Side-chain swaps in a minibinder against methionyl-tRNA formyltransferase

The site on this Youngiibacter methionyl-tRNA formyltransferase posed a mixed chemical problem. A pocket rich in aromatic side chains lay beside loops bearing asparagines, charged groups and small greasy patches, so a binder had to bury nonpolar surface while satisfying nearby polar groups. All structures and binding outcomes here came from computer prediction, with nothing measured at the bench.

Target sequence: MDWDEAEHDVRKLYDAWIDGWNSKDAGAMAEICDENCTIIGFDGSVMRGRAEVHSTLEGIFSNNPTGRYVKSVRAVGFPADGIAIIDSVVGMVLRGKSDINPSVNAVQSMVAVNREHGWRILHFQNTPAAYHGRPLESEKLTEELRMLIPDAWYFEKN

Starting binder sequence: SAEEFRRAQAAFAASGGTSPDDKETLQDEALELLDDDPEEFFRILNSDDEDARKARPSIYPMITF

The two are predicted to dock like this:
Amino acid sequence: MDWDEAEHDVRKLYDAWIDGWNSKDAGAMAEICDENCTIIGFDGSVMRGRAEVHSTLEGIFSNNPTGRYVKSVRAVGFPADGIAIIDSVVGMVLRGKSDINPSVNAVQSMVAVNREHGWRILHFQNTPAAYHGRPLESEKLTEELRMLIPDAWYFEKN
Amino acid sequence: SAEEFRRAQAAFAASGGTSPDDKETLQDEALELLDDDPEEFFRILNSDDEDARKARPSIYPMITF
């Protein structure tokens, strides 16, 4: 396996996942999931399988004013051929806001597998960046993510 | 305020979760409290009471995946 090409493809997979959320595109997000995926949300909710991902996200986007994620990939590892682990952090700019809300920052883990039709999400977990008793770590994360907010978002409502 | 958020939860629950106006009020009060007092927001949001349980599906999607 060409490791540089694989890292590029896996980073694009993660970008597509976050871009799908920011674009409110449930079909695009479900399409890049493995048929046997497990997706664990910030609140501990669990979606299993591509079809449940699609229907759940469609309901979310159709019924709620969702925010937009700013992302930073921290690591990409390949524990075996065709298996990748992506570590990332995200912050969200909520509806009607222009800045990250630190209280909903998250640490994310994604396991991707290389299938016949390319890389797919096998497992994803969106974990609260709680930092109980460690406010300086929370501030440092928030400041890093703030620097990544696209300039274009300043002139838009999300 | 925490009191306004709890009232919005109760009104939303009383409507059977189907009133667009009550949902909008719930979502607005949730975002205000999250900004003003995030610890109290999450304490109320995740409490054991039925009103909080009914409100969570209309709040969590706004603030995270």

The binder began as a helical protein of 65 residues. Its terminal Phe65 sat in the pocket, helix 4 lay along the adjoining surface, and Lys23 and Gln27 of helix 2 hydrogen-bonded to target Asn63 and Asn64, respectively.

Trial 1. According to the structural model, E39D, M62L and F65L increased binding. At the binder's tip, Leu65 gave up phenylalanine's contacts with target Ile39, Met47 and Leu57 but still nestled against Trp17, Trp21, Tyr69 and Phe124. Its backbone kept hydrogen bonds to target Phe42 and Tyr69 and added Asn126, so the smaller side chain may have seated better. Binder Leu62 rested on target Pro65 as methionine had, binder position 39 stayed clear, and binder Asp35 gained a salt bridge to target Lys97. All three swaps were carried forward.

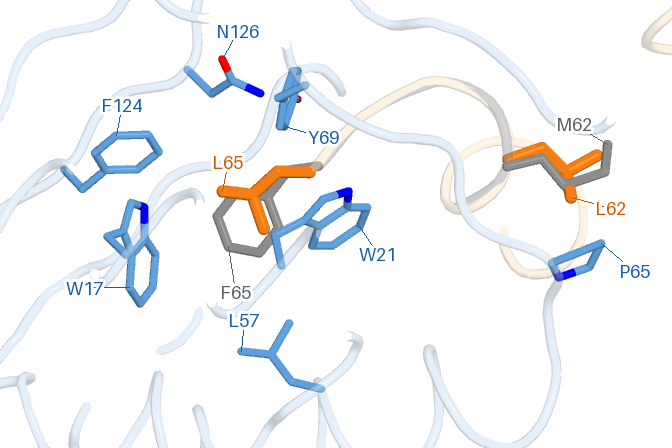
F65L and M62L near target Trp21, Pro65, Tyr69 and Asn126, with old side chains gray, new ones orange and target residues blue. These views use one predicted model apiece and draw its polar contacts as dashes; the text counts only contacts that most of the models share.

Trial 2. Scoring Q27R, L34I, I63L and L65R suggested much poorer binding. No reliable pose emerged. Previously, binder Gln27 had bonded to target Asn64, Leu34 had touched target Asn101, and Ile63 had met target Leu94 and Val104. Putting arginine's charge into the aromatic pocket was a plausible cause, though untested alone.

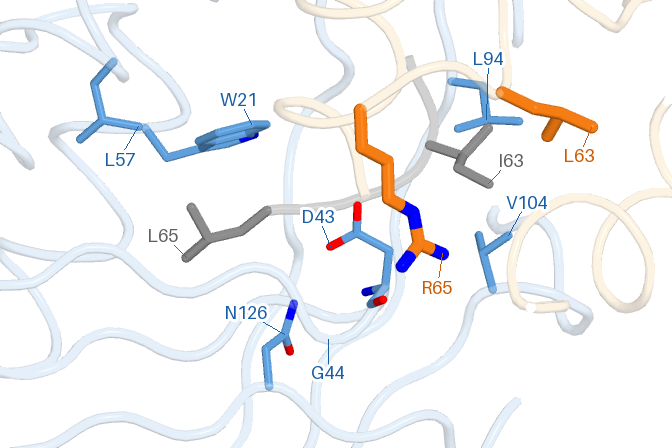
L65R and I63L laid onto the earlier pose, near target Trp21, Leu94, Val104 and Asn126.

Trial 3. Adding R53Q and T64G was expected to make binding tighter. Binder position 53, in helix 4, stayed out of contact. In the tail, Thr64 had leaned on target Phe42 and hydrogen-bonded to Tyr69 and Asn126, whereas Gly64 only grazed them. However, binder Tyr60 and Ile63 now reached target Phe42, and binder Leu34 took over target Leu94 from Ile63. Glycine's small size and flexibility perhaps let its neighbors settle closer. This became the best design so far.

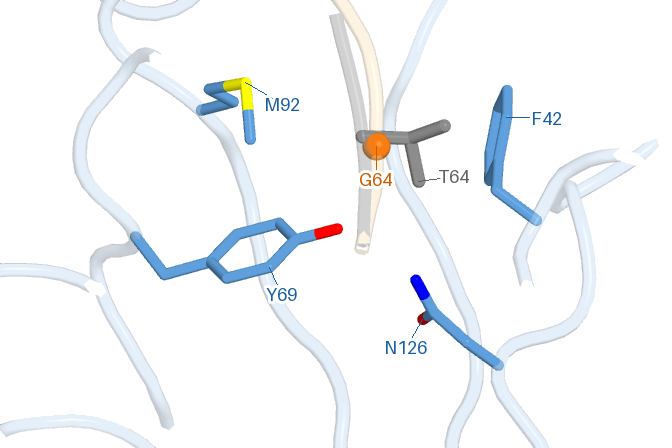
T64G beside target Phe42, Tyr69, Met92 and Asn126.

Trial 4. In the structural model, Q9M, E29R and E50P left binding essentially unaffected. These positions, in binder helices 1, 2 and 4, had no lasting target contact before or after. The swaps were not kept.

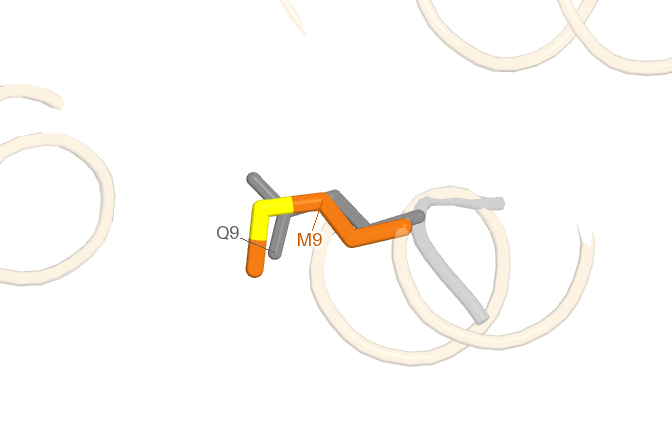
Q9M, with no target residue close enough to draw.

Trial 5. Scoring L31H, L34Y, Y60S and P61V pointed to far poorer binding. The complex could not be placed with confidence. Binder Leu31 and Leu34 had covered target Leu94, Tyr60 had lain on target Phe42 and Asp43, and Pro61 on target Asn64. Polar rings on helix 2 and a small serine on helix 4 may have spoiled this packing.

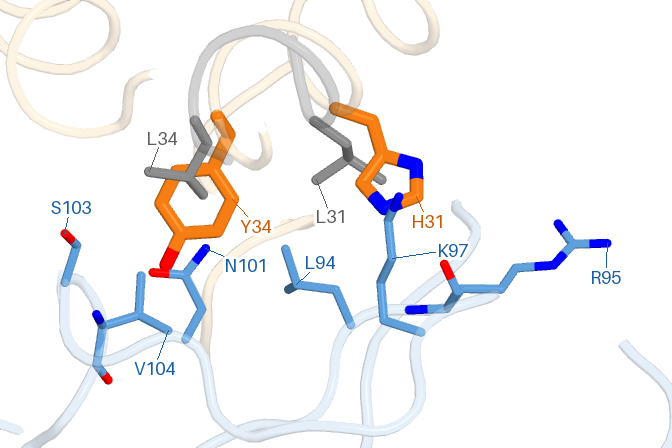
L34Y and L31H near target Leu94, Arg95, Asn101 and Val104.

Trial 6. Adding F12Y and K54V was predicted to make binding little different. Neither the extra hydroxyl on binder helix 1 nor the lost charge on helix 4 engaged the target, and both swaps were dropped.

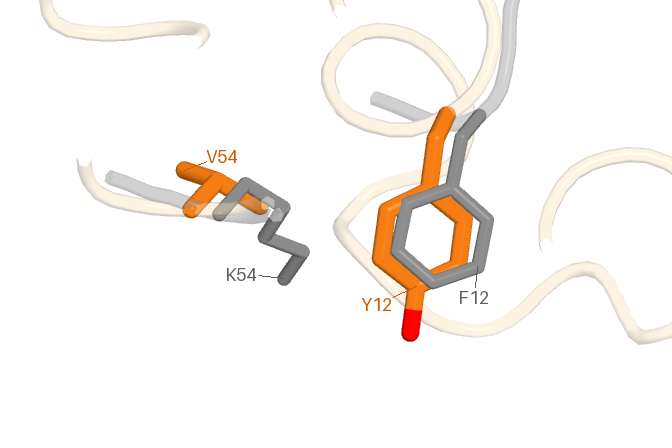
F12Y and K54V, with no target residue near enough to show.

Trial 7. According to the model, P38R, P61T, L62F and L65F sharply decreased binding. No trustworthy pose remained. Binder Pro38, Pro61 and Leu62 had fitted against target Ser103, Asn64 and Pro65, respectively, while Leu65 filled the pocket, by now touching target Met29 too. With so many compact side chains replaced, none could be singled out.

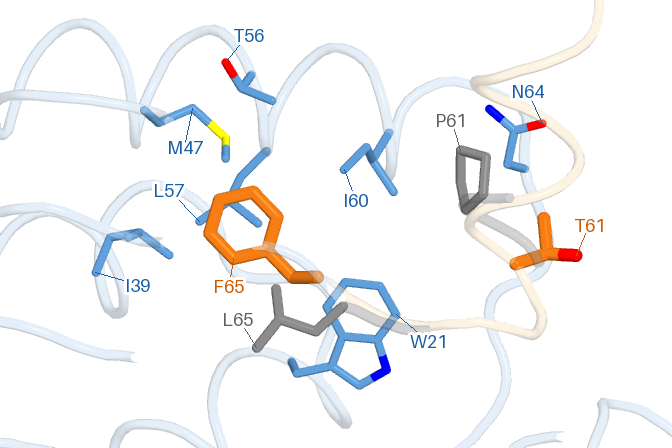
L65F and P61T near target Trp21, Leu57, Ile60 and Asn64.

Trial 8. Scoring F12Y and I59V suggested roughly unchanged binding. Neither binder position held a target contact, even after the trim to valine in helix 4. A hydrogen bond appeared between binder Asp35 and target Asn101 without evident benefit, and the variant was set aside.

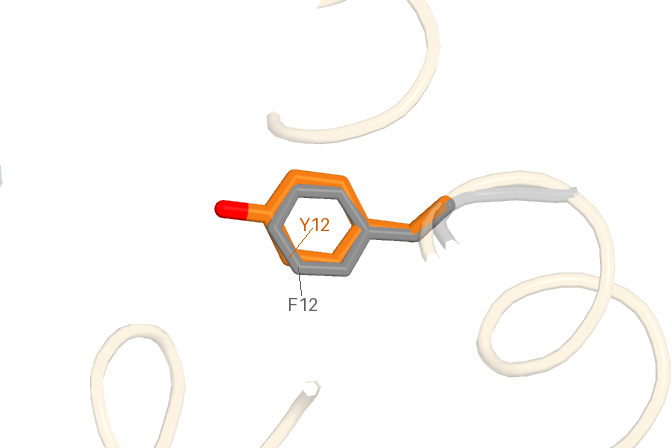
F12Y, too far from the target for any of its residues to appear.

Trial 9. Adding L31Y, F42A and L65M was expected to make binding much weaker. Binder Met65 reproduced leucine's pocket contacts, and Tyr31 kept target Leu94 while gaining hydrogen bonds to the backbone of target Pro65 and Arg95. The binder's own Phe42, in helix 3, had only brushed target Ser103 and Val104, but alanine there may have undermined the fold. Binder Leu34 slid from target Leu94 to Asn101, and binder Pro38 left target Ser103.

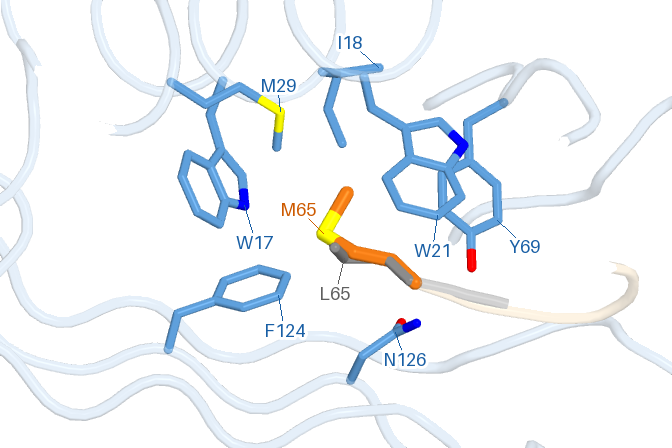
L65M among target Trp17, Trp21, Met29, Tyr69 and Phe124.

Trial 10. The model indicated that K23Y, L34F and Y60F greatly decreased binding. It gave no dependable pose. Binder Lys23 had bonded to the backbone of target Asn63, Leu34 had fitted against target Leu94 and Val104, and Tyr60 against target Phe42 and Asp43. Crowding by the new rings on helix 2, or loss of the tyrosine hydroxyl, could have contributed.

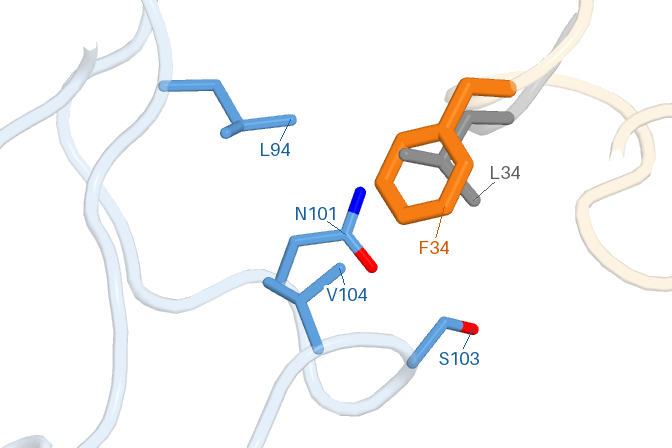
L34F near target Leu94, Asn101, Ser103 and Val104.

Trial 11. Scoring S1P, F12Y and I59V suggested about the same binding. Proline at the binder's N-terminus, like the serine it replaced, made no sustained target contact, nor did the other two positions. Nothing was retained.

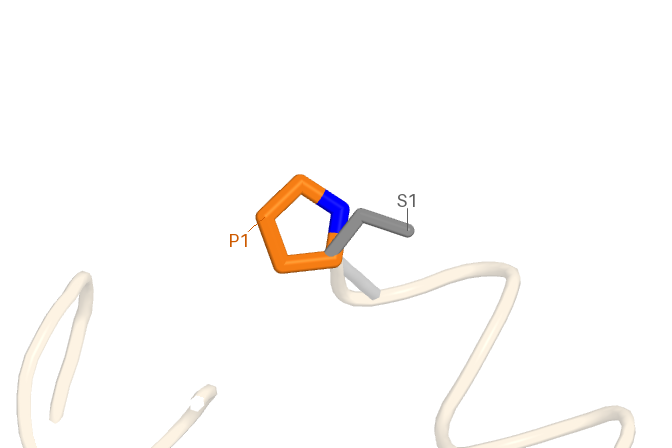
S1P, with no target residue within drawing range.

Trial 12. Adding E50P, K54V and I63F was predicted to make binding weaker. The first two stayed off the interface and had appeared in neutral trials, which cast suspicion on binder Phe63. It met target Phe42 and Val104 as isoleucine had, but its bulk may have displaced neighbors: binder Leu34, Pro38 and Leu65 lost target Leu94, Ser103 and Met29, respectively, although Leu34 picked up target Asn101 and Leu65 target Ile39.

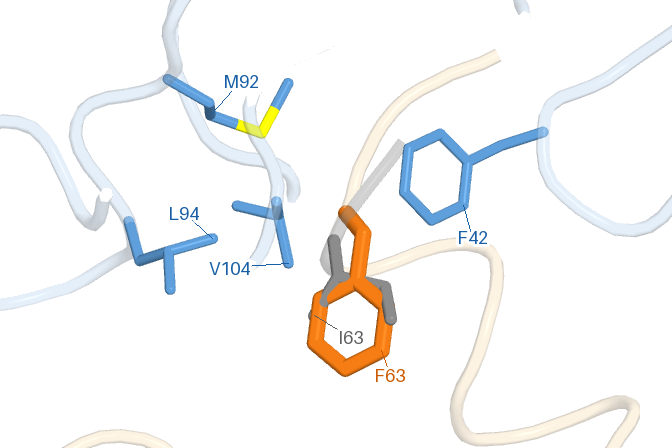
I63F beside target Phe42, Met92, Leu94 and Val104.

Trial 13. According to the model, D35G, S58P and G64P decreased binding severely. The pose became uncertain. D35G removed the carboxylate that paired with target Lys97, and S58P put a helix breaker into binder helix 4 near target Asn64. G64P stiffened the tail at the pocket entrance, where flexibility may have mattered.

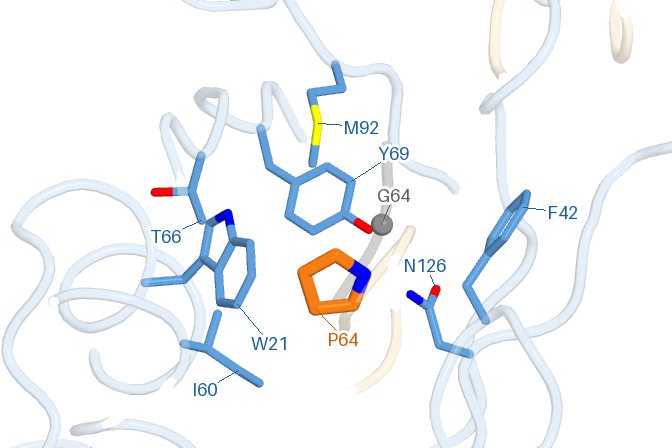
G64P near target Trp21, Phe42, Tyr69 and Asn126.

Trial 14. Scoring S1P and Q9M suggested no real change in binding. Both binder positions remained away from the target. Binder Leu34 lost target Leu94, so that contact alone seemed dispensable. The swaps were not adopted.

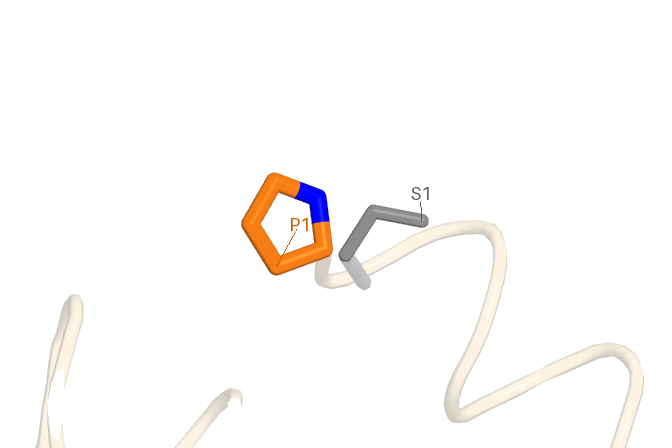
S1P, with no target residue nearby to display.

Trial 15. Adding K23Y, S58D, P61Y and L65F was expected to make binding far weaker. Binder Phe65 shifted toward target Ile39, Met47, Leu57 and Ile60, losing Trp17, Phe124 and the backbone pairing with Phe42. Binder Tyr61 lay on target Ile60 instead of Asn64, which Asp58, like serine, only skimmed. Binder Tyr23 kept its bond to target Asn63 and gained one to Asn64, while binder Gln27 lost its own. The poorly seated tip probably outweighed any gains.

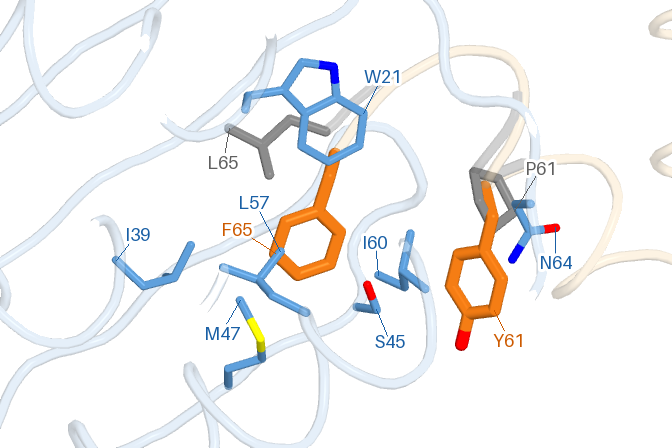
L65F and P61Y near target Trp21, Met47, Leu57 and Ile60.

Trial 16. In the model, Q53R, L62M, G64T and L65F strongly decreased binding. They restored the starting binder apart from Asp39. Binder Thr64 regained its hydrogen bonds to target Tyr69 and Asn126, but Phe65 lacked leucine's backbone bond to Asn126, and binder Ile63 moved from target Phe42 back to Leu94. Positions 53 and 62 behaved as before. E39D alone therefore seemed unable to explain the earlier gains.

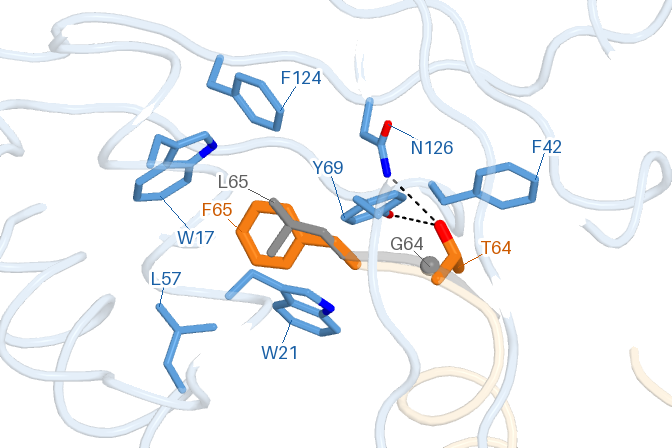
L65F and G64T among target Trp21, Phe42, Tyr69 and Asn126.

Trial 17. Scoring P57T, Y60K and L62Y suggested much poorer binding. On helix 4, binder Lys60 formed a salt bridge with target Asp43 and a hydrogen bond to Ser45, but lost tyrosine's packing against target Phe42. An exposed ion pair may have been poor compensation. Binder Tyr62 stayed on target Pro65, Thr57 lost proline's faint touch on target Asn64, and binder Lys23 let go of target Asn63.

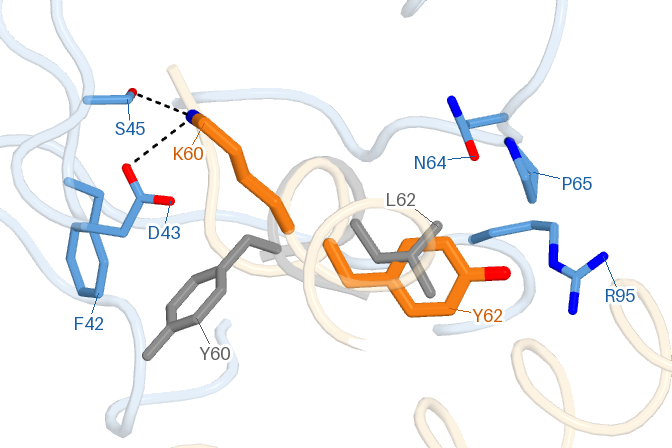
L62Y and Y60K near target Phe42, Asp43, Ser45 and Pro65.

Trial 18. Adding S1P, E29R, S58Y and I59V was predicted to make binding tighter. Binder Ser58 had scarcely reached target Asn64, whereas Tyr58 lay against target Asn63. Binder Lys23 and Gln27 gained hydrogen bonds to that asparagine, and Leu62 now met target Asn64, which Val59 lightly touched. Binder positions 1 and 29 stayed clear. Since the other swaps had appeared in neutral trials, S58Y was the likeliest contributor, though never tried alone. All four were kept.

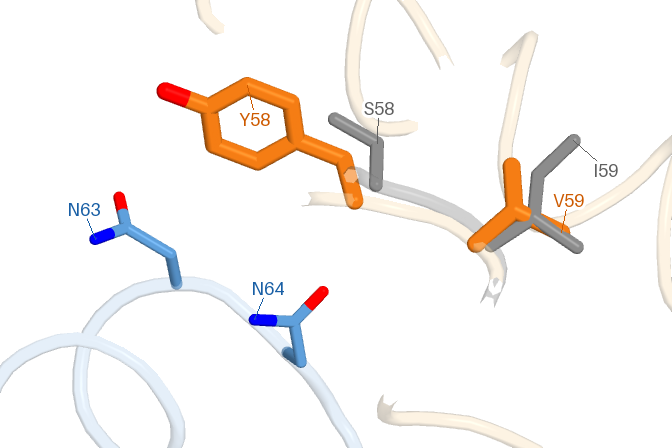
S58Y and I59V beside target Asn63 and Asn64.

That variant was the best overall, with a confidently modelled interface and far better predicted binding than the start.

Final binder sequence: PAEEFRRAQAAFAASGGTSPDDKETLQDRALELLDDDPDEFFRILNSDDEDAQKARPYVYPLIGL

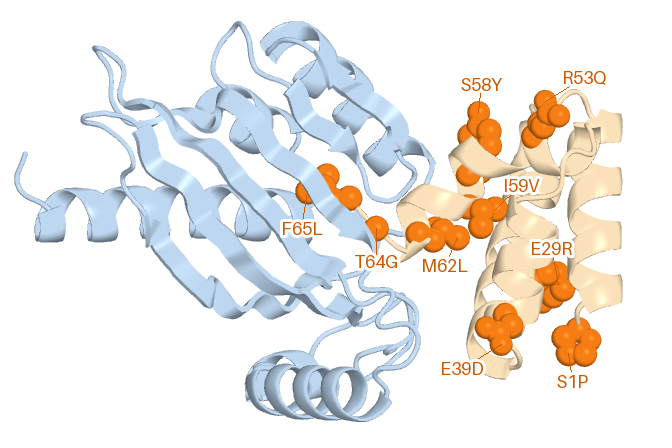
The whole final complex, target pale blue and binder pale orange, with side chains that differ from the start as orange spheres.

For this target, the predictions favored leucine at binder position 65, enclosed by the aromatic pocket with its backbone bonded to target Phe42, Tyr69 and Asn126, and preceded by a flexible Gly64. On helix 4 they favored tyrosines at 58 and 60, against target Asn63 and Phe42, followed by compact nonpolar Pro61, Leu62 and Ile63. Binder Leu34 and Pro38 supplied packing against target Val104 and Ser103. At the rim, binder Lys23 and Gln27 offered hydrogen bonds to the target's asparagines, while Asp28 and Asp35 paired with target Arg95 and Lys97.

The predictions disfavored variants with arginine or phenylalanine replacing binder Leu65, rings at 31, 34 or 63, loss of Tyr60 or Pro61, or proline at 58 or 64, although each came with other swaps. Changes confined to positions away from the target made little predicted difference, and extra polar contacts did not rescue variants that had lost packing.